The surface that this binder covers is largely nonpolar: a run of β-strands rich in valine, the loops beside them, and helices that contribute leucine, methionine and tyrosine side chains. It belongs to a Gordonia protein containing a type IV restriction endonuclease Mrr domain, and the sequence here may be just one domain of that protein.

The target sequence is: MRKFRRVAEVDVVNGRGGDGGVDVSVTYPDGRLVIYQLKYYPEGMSGGFVGRRDKVKKSFVRAVKEQEPHEWVLVAPCSNFTTPEKGYIRRLPEAFTPAGKRRPTVGWMGRAELNQMLIDYPEVDRWLTLNHYRRTRQIFEQEQTAAQRLEC

We start from this 92-residue minibinder: SEKNEKFYEALKKAMEKLEEVDEADPEDEEEYEELLDEEEELIKELNEALKEAELSIEVATIIYDLIALLYIKLYFRRPGVFGIPPPAFFRQ

A model of the two together, with the target as the first chain:
């Protein structure tokens, strides 16, 4: 039986420092905290960009130390993270979680993942379709087009 | 309900503005920044409307993920956050 929901929140933490990090945090109704760590790395963490992996590690450690998220997700506007890059991200919790802190799960989002999100949420798409057709069919079609444009 | 109607309208406005942002030319800097400011304001309104909406936990979770995506896309477009021009890959 569903008891009740806590008010949840999306929050943005400004990271206009020299390392160029911004995070977006989501506290879900069940209390789970997810941090999306934004890095402007259109090339990913490739070997030609020395120090990007170290900056990612530092952001991970800071997030765990200060906020203790349940999940931490590296987000970058690269076309893909490579298998070695995914391996590095996957190992962050075991390798670098500060002592006494909860180990988060980790993930990544490149451009493909960012564009895929609305495809993965058919319940939102169906809800928009059903609720908009009755009142504003033309606007409804425009909203579906906007959602599809996020993929491109 | 009336609360869910307000949420629906806020979602529609944010998504419509995102389409305008996606189609805009970032080289028209003043116009582009204004669109980004408008989008950010609409995302904030959407986030506030969600707090009052009466949605299932499953739908609400999906909408919080969408709001996070909207903020993520917005901040990759803002030059002041990262000190570099927005990437064109969010267009087309």
């Amino acid at each position: 039986m569903r008891k009740f929901r806590r008010v949840a929140e999306v929050d943005v933490v400004n990271g206009r420092g020299g390392d160029g990090g911004v995070d977006v945090s989501v506290t879900y109704p069940d209390g789970r905290l997810v941090i999306y760590q934004l890095k402007y790395y259109p090339e990913g963490m490739s070997g030609g960009f020395v120090g990007r992996r170290d900056k990612v590690k530092k952001s991970f450690v800071r997030a765990v130390k200060e906020q203790e998220p349940h999940e931490w997700v590296l987000v970058a506007p690269c076309s893909n993270f490579t298998t070695p890059e995914k391996g590095y991200i996957r190992r962050l919790p075991e390798a670098f979680t500060p002592a006494g802190k909860r180990r988060p799960t980790v993930g990544w989002m490149g451009r493909a993942e960012l564009n895929q999100m609305l495809i993965d949420y058919p319940e939102v798409d169906r809800w928009l379709t059903l609720n908009h057709y009755r009142r504003t069919r033309q606007i409804f079609e425009q909203e579906q087009t906007a959602a599809q444009r996020l993929e491109c | 309900s009336e609360k869910n109607e307000k949420f629906y309208e806020a979602l529609k406005k944010a998504m419509e503005k995102l389409e305008e942002v996606d189609e805009a030319d970032p080289e028209d800097e003043e116009e582009y920044e204004e669109l980004l400011d408008e989008e950010e304001e609409l995302i904030k309104e959407l986030n506030e409307a969600l707090k009052e909406a009466e949605l299932s936990i499953e739908v609400a979770t999906i909408i919080y993920d969408l709001i996070a995506l909207l903020y993520i896309k917005l901040y990759f477009r803002r030059p002041g956050v990262f000190g570099i021009p927005p990437p064109a890959f969010f267009r087309q």

The binder lays its third helix across the target and continues into a long terminal loop. Every structure and binding outcome here is computed, not measured. Each design makes one mutation in the parent sequence, meaning the best sequence so far, and is compared with it.

## Design 1: K51I

We begin in the binder's second helix with K51I, which is predicted to bind much worse. The lysine rests against target V7, and isoleucine might seem a natural partner for a valine, yet the model cannot place this binder with confidence. Perhaps the site needs a flexible, charged side chain, or perhaps β-branching strains the helix. The single contact cannot tell us.

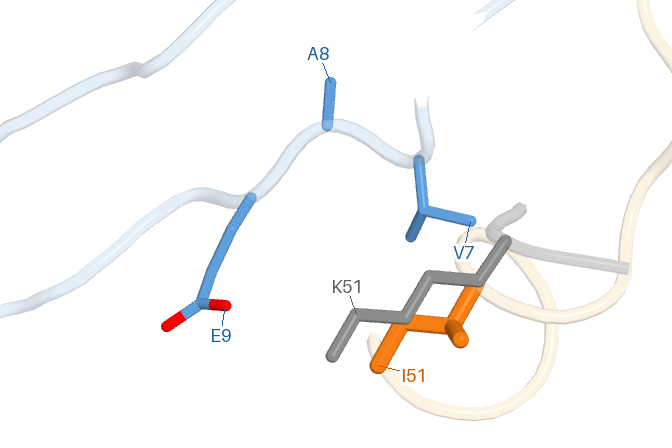
K51I overlaid on the parent pose near target V7, A8 and E9, with the old side chain gray, the new one orange and target residues blue. In every panel, a dashed line is a polar contact in that particular model; the description keeps to bonds found in a majority of the models.

## Design 2: I57V

I57V, in the third helix, comes out about level in the prediction. Isoleucine touches target P29, while valine, one carbon shorter, has no steady contact. The binder shifts, so that its Y64 picks up target E9 and its K51 leaves target V7. The P29 contact from this position looks dispensable, but with nothing gained overall we keep the parent sequence.

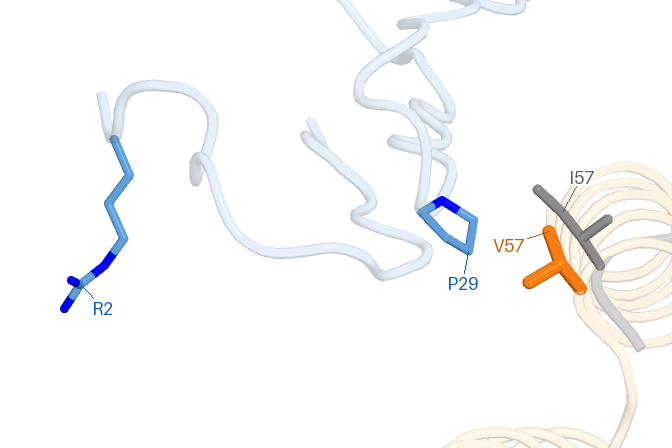
I57V, with target R2 and P29.

## Design 3: L55K

With L55K, the binder is far less likely to bind, by the model. L55 sits in the loop before the third helix and has no lasting contact with the target, yet lysine here leaves no reliable pose. One possibility is that the leucine anchors the loop within the binder, a job that a charged residue would do poorly.

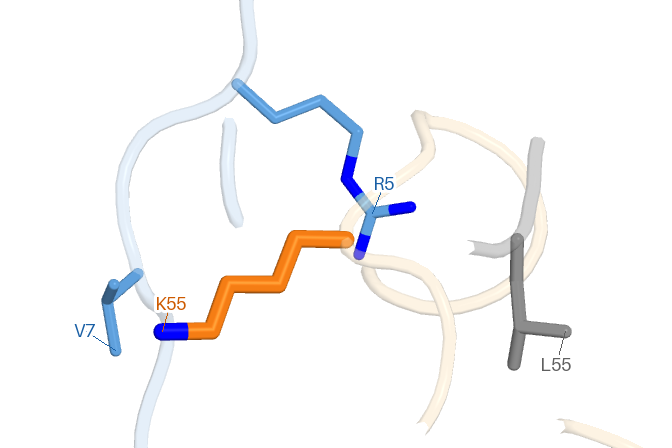
L55K overlaid on the parent pose, beside target R5 and V7.

## Design 4: S56Q

Next door, S56Q is predicted to destabilize the complex severely. The serine makes no steady target contact either, and the glutamine version has no convincing placement. Serine just before a helix often caps it by hydrogen bonding to exposed backbone NH groups, which glutamine does less well. That could be the cause, though it is only an inference.

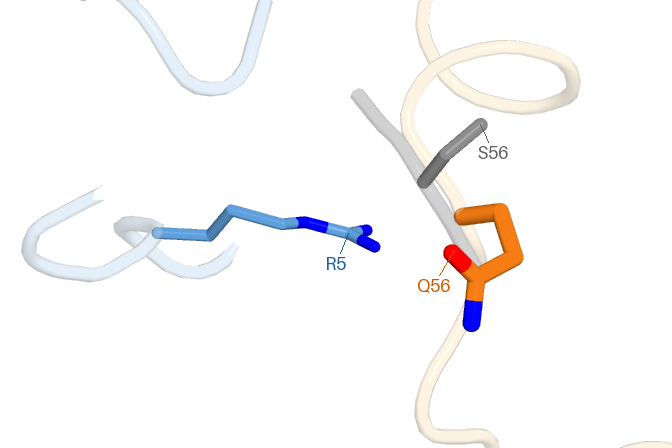
S56Q overlaid on the parent pose, beside target R5.

## Design 5: L18K

L18K, in the first helix, is predicted to bind better. Neither leucine nor lysine keeps a contact with the target here, so the effect appears indirect. The pose shifts: binder Y64 gains target E9, binder L69 gains target Y121, and binder K51 loses target V7.

Two of those changes also come with I57V, which makes no difference overall. That leaves L69 against Y121 as a plausible contributor, although the contacts do not show how the lysine brings it about. L18K enters the parent sequence.

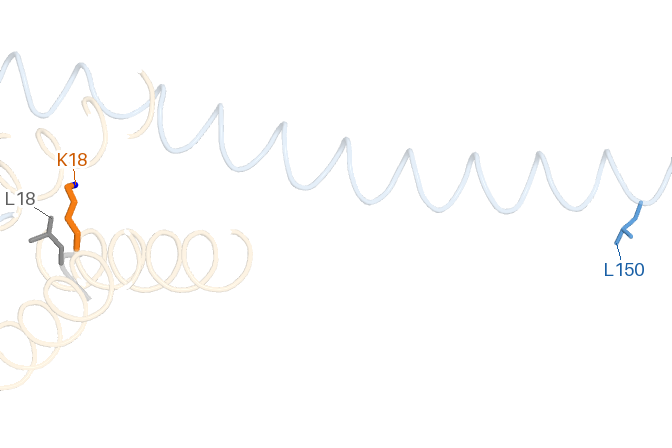
L18K, with target L150.

## Design 6: I72K

I72K comes out far behind in the prediction. In the parent sequence, this third-helix isoleucine nestles against target V24, Y36 and L38, a nonpolar patch on the strands. With lysine, the model settles on no trustworthy complex. Burying a charge costs it its surrounding water, and these three side chains offer no opposite charge in return, which probably explains the loss.

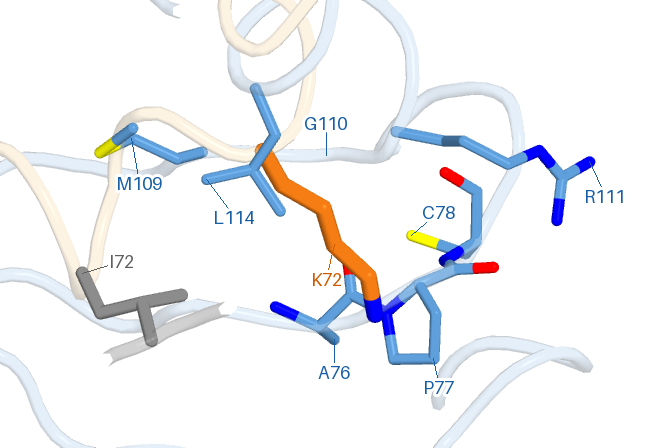
I72K overlaid on the parent pose, with target residues including P77, M109, R111 and L114.

## Design 7: Y71F

One position earlier, Y71F is predicted to bind far worse. The tyrosine lies over target V10, V12 and V24. Phenylalanine keeps the ring and removes only the hydroxyl, yet the pose becomes uncertain. We see no hydrogen bond from that hydroxyl to the target, so the contacts leave this result unexplained.

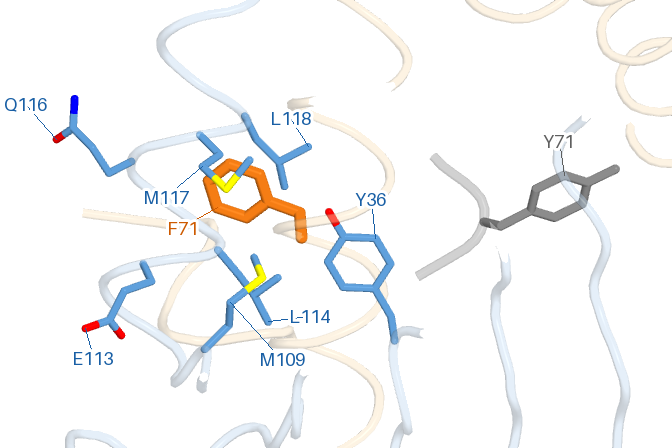
Y71F overlaid on the parent pose, with target residues including Y36, M109, L114 and M117.

## Design 8: I72W

The mutation I72W is predicted to destabilize the complex greatly. Isoleucine's fit against target V24, Y36 and L38 gives way to a binder that the model cannot dock reliably. Tryptophan is hydrophobic, but it is also broad and rigid. Taken together with lysine, it suggests that this site needs a side chain that is both nonpolar and compact.

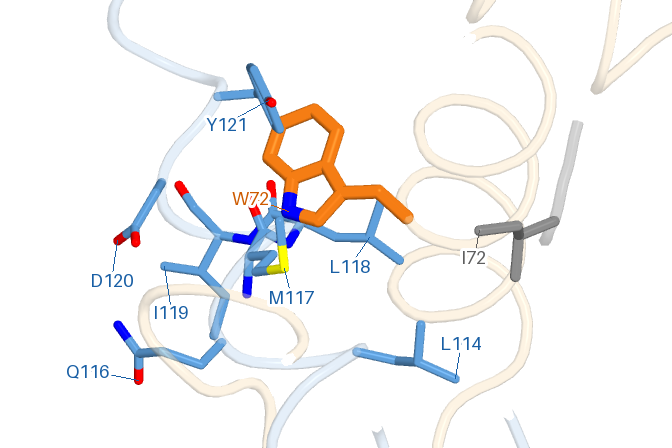
I72W overlaid on the parent pose, with target residues including L114, M117, L118 and Y121.

## Design 9: N47Q

Back in the second helix, N47Q comes out ahead in the prediction. Asparagine touches target V10 and hydrogen bonds to its backbone. Glutamine keeps both interactions and also lies against target E9. Its extra methylene seems to let it cover more of the strand while the amide still reaches the backbone, and glutamine generally suits a helix better too.

Two contacts disappear, binder Y8 with target R135 and binder Y64 with target V10, but the balance is favorable. The parent sequence now carries L18K and N47Q.

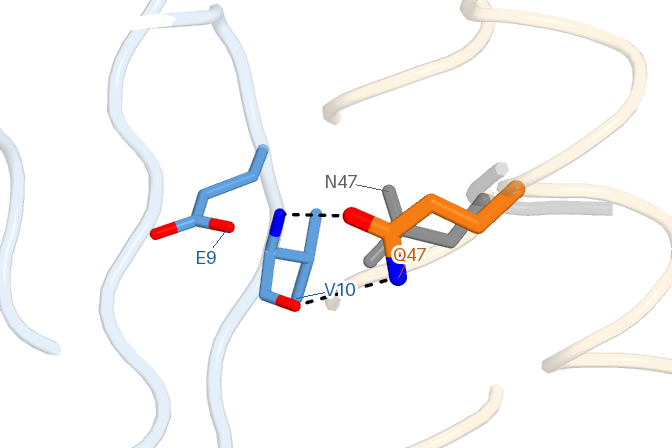
N47Q, with target E9 and V10.

## Design 10: L66Y

By the model, L66Y makes binding much less likely. The third-helix leucine leans on target Y121, whereas the tyrosine meets target Y40, in a different part of the site, and the pose shifts. Binder Q47 no longer packs against target E9 and V10, and binder I72 loses target L38. The larger ring may not fit the original arrangement, and its new contact apparently cannot repay those losses.

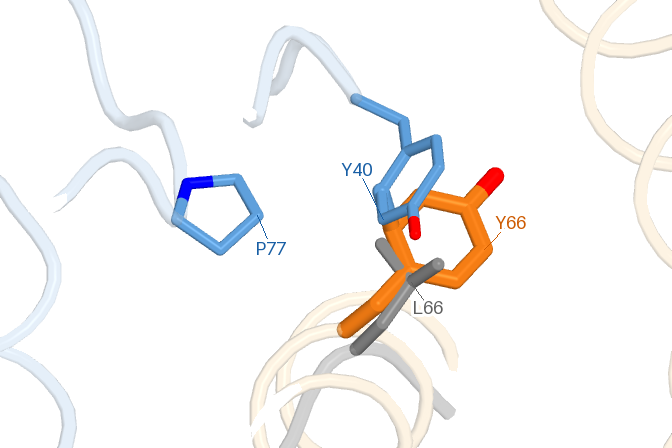
L66Y, with the parent binder overlaid on the new pose, near target Y40 and P77.

## Design 11: L70E

L70E is predicted to bind a great deal worse. Although L70 belongs to the helix that crosses the target, it has no persistent target contact itself. Glutamate here leaves the binder's position unresolved. The leucine may support the binder's own packing, where a negative charge would be costly.

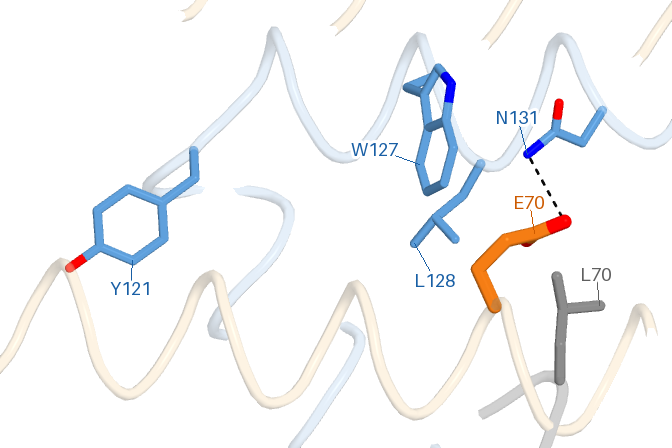
L70E, with target Y121, W127, L128 and N131.

## Design 12: L69R

The prediction puts L69R far behind the parent sequence. Leucine sits against M117 and Y121 on the target's helical side, and arginine yields no dependable pose. Arginine can stack on a tyrosine ring, but this spot seems to need a smaller, uncharged group that fits snugly beside the methionine.

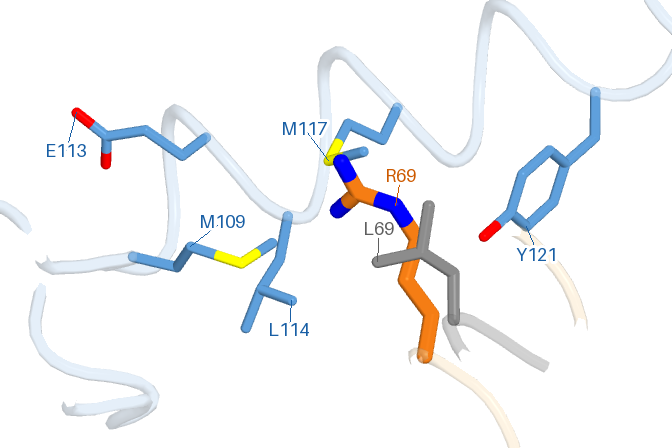
L69R overlaid on the parent pose, with target residues including L114, M117 and Y121.

## Design 13: L70F

L70F is predicted to destabilize the complex substantially. Like leucine, phenylalanine forms no steady contact with the target. The binder nevertheless shifts, losing the packing of its Q47 on target E9 and V10 and of its I84 on target Y40. Since both glutamate and a nonpolar ring fare badly, leucine's shape probably matters along with its hydrophobicity.

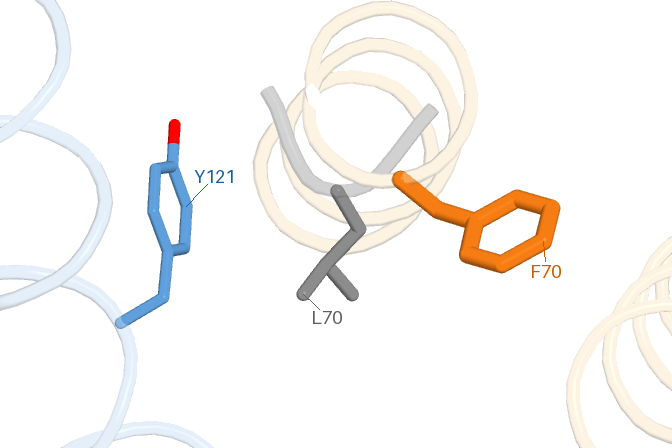
L70F, with target Y121.

## Design 14: Y64F

With Y64F, we get a binder that is predicted to bind much worse. This third-helix tyrosine spreads across target A8, E9, Y28 and P29, while phenylalanine gives no clear binding arrangement. In the starting design, Y64 hydrogen bonds to the backbone of target A8, which hints at a polar role for the hydroxyl. That bond is not seen in the current parent sequence, so the explanation is tentative.

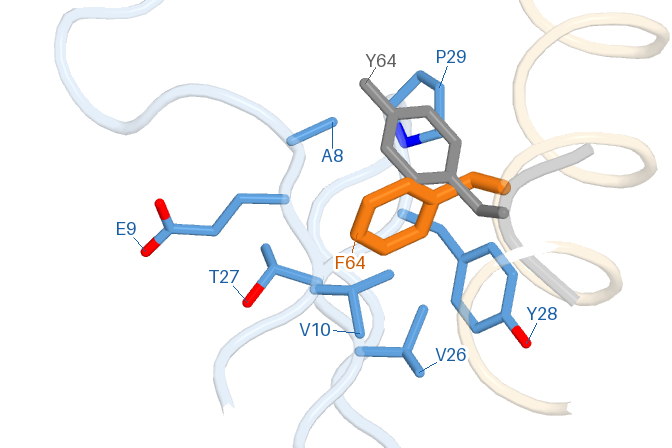
Y64F overlaid on the parent pose, with target residues including A8, E9, Y28 and P29.

## Design 15: D65F

D65F leaves the binder far less likely to bind, by the model. The aspartate touches target Y28 and hydrogen bonds to it, a bond that a phenylalanine side chain cannot make. The binder adopts a different pose, with F65 against target V24, Y36, M109, L114 and M117. That is an inviting nonpolar patch, but reaching it means giving up the parent arrangement. Aspartate may help hold the helix in register.

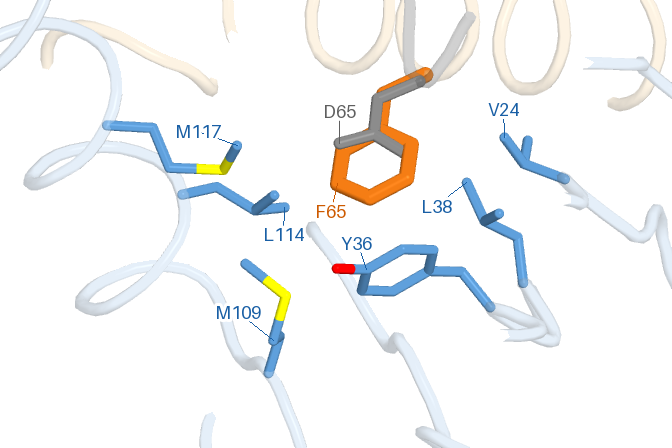
D65F, with the parent binder overlaid on the new pose, among target V24, Y36, L38, M109, L114 and M117.

## Design 16: D65E

D65E also comes out far behind in the prediction. Locally it looks attractive, since glutamate keeps aspartate's interactions with target Y28 and adds a hydrogen bond to target Y121. Binder I72 gains target L114, and binder F89 gains target P42.

However, binder Q47 stops packing against target E9 and V10, and binder P87 leaves target Y40. With phenylalanine in mind as well, we can infer that this position needs aspartate's short reach along with its polarity.

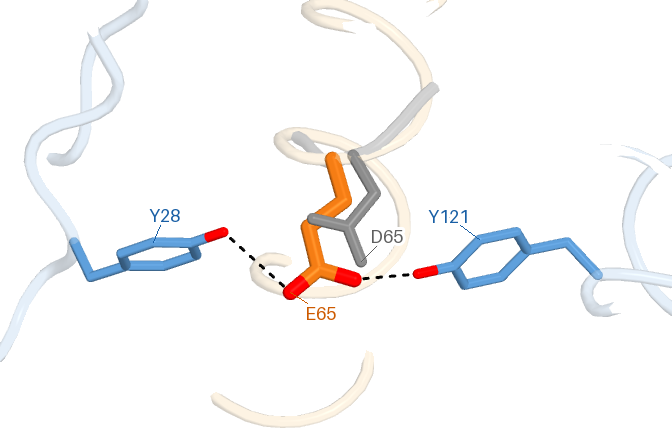
D65E, with target Y28 and Y121.

## Design 17: L70Y

For L70Y, the model predicts much worse binding. Tyrosine, like the leucine it replaces, finds no steady partner on the target. The pose moves, separating binder L69 from target Y121 and binder F89 from target R111. Glutamate, phenylalanine and tyrosine all do poorly here, consistent with leucine supporting the interface from within the binder.

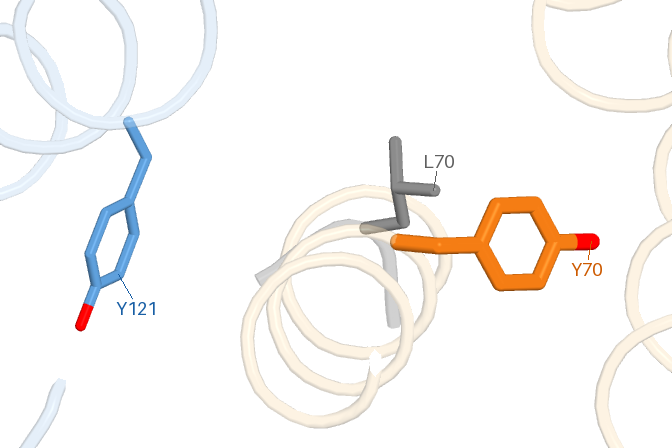
L70Y, with target Y121.

## What this target wants

The best design overall combines L18K and N47Q. It is predicted to bind far better than the starting design, and the model is confident about its interface.

Its sequence is: SEKNEKFYEALKKAMEKKEEVDEADPEDEEEYEELLDEEEELIKELQEALKEAELSIEVATIIYDLIALLYIKLYFRRPGVFGIPPPAFFRQ

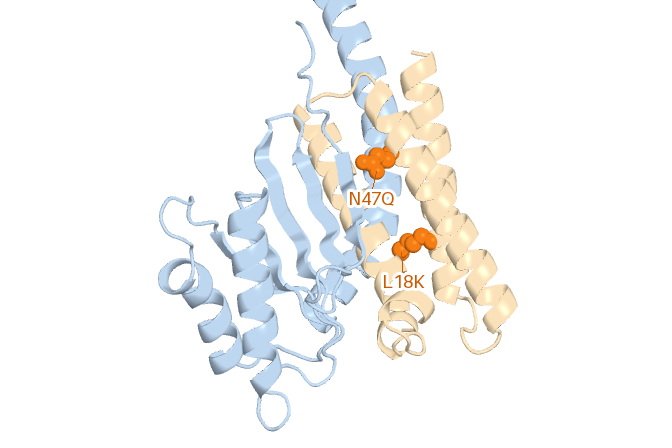
The final complex, with the target pale blue, the binder pale orange, and the side chains changed by L18K and N47Q as orange spheres.

The predictions favor a closely fitted third helix. It needs a compact nonpolar residue, I72, on target V24, Y36 and L38, and leucines at binder positions 66 and 69 against target Y121, with L69 also meeting M117. Binder positions 64 and 71 prefer tyrosine to phenylalanine, the first beside target Y28 and P29 and the second over the strand valines.

Among the polar contacts, the predictions favor a short aspartate at binder position 65, bonded to target Y28, and glutamine at 47, bonded to the backbone of target V10 and lying against E9. Binder F76, F82, I84 and P87 surround target Y40, though no mutation tests them.

The model also favors lysine over leucine at binder position 18, and keeping K51, L55, S56 and L70, even though none has a steady target contact in the final complex. What it disfavors is positive charge at 69 or 72, larger rings in place of the third helix's leucines and I72, and new local contacts that come at the expense of the rest of the interface.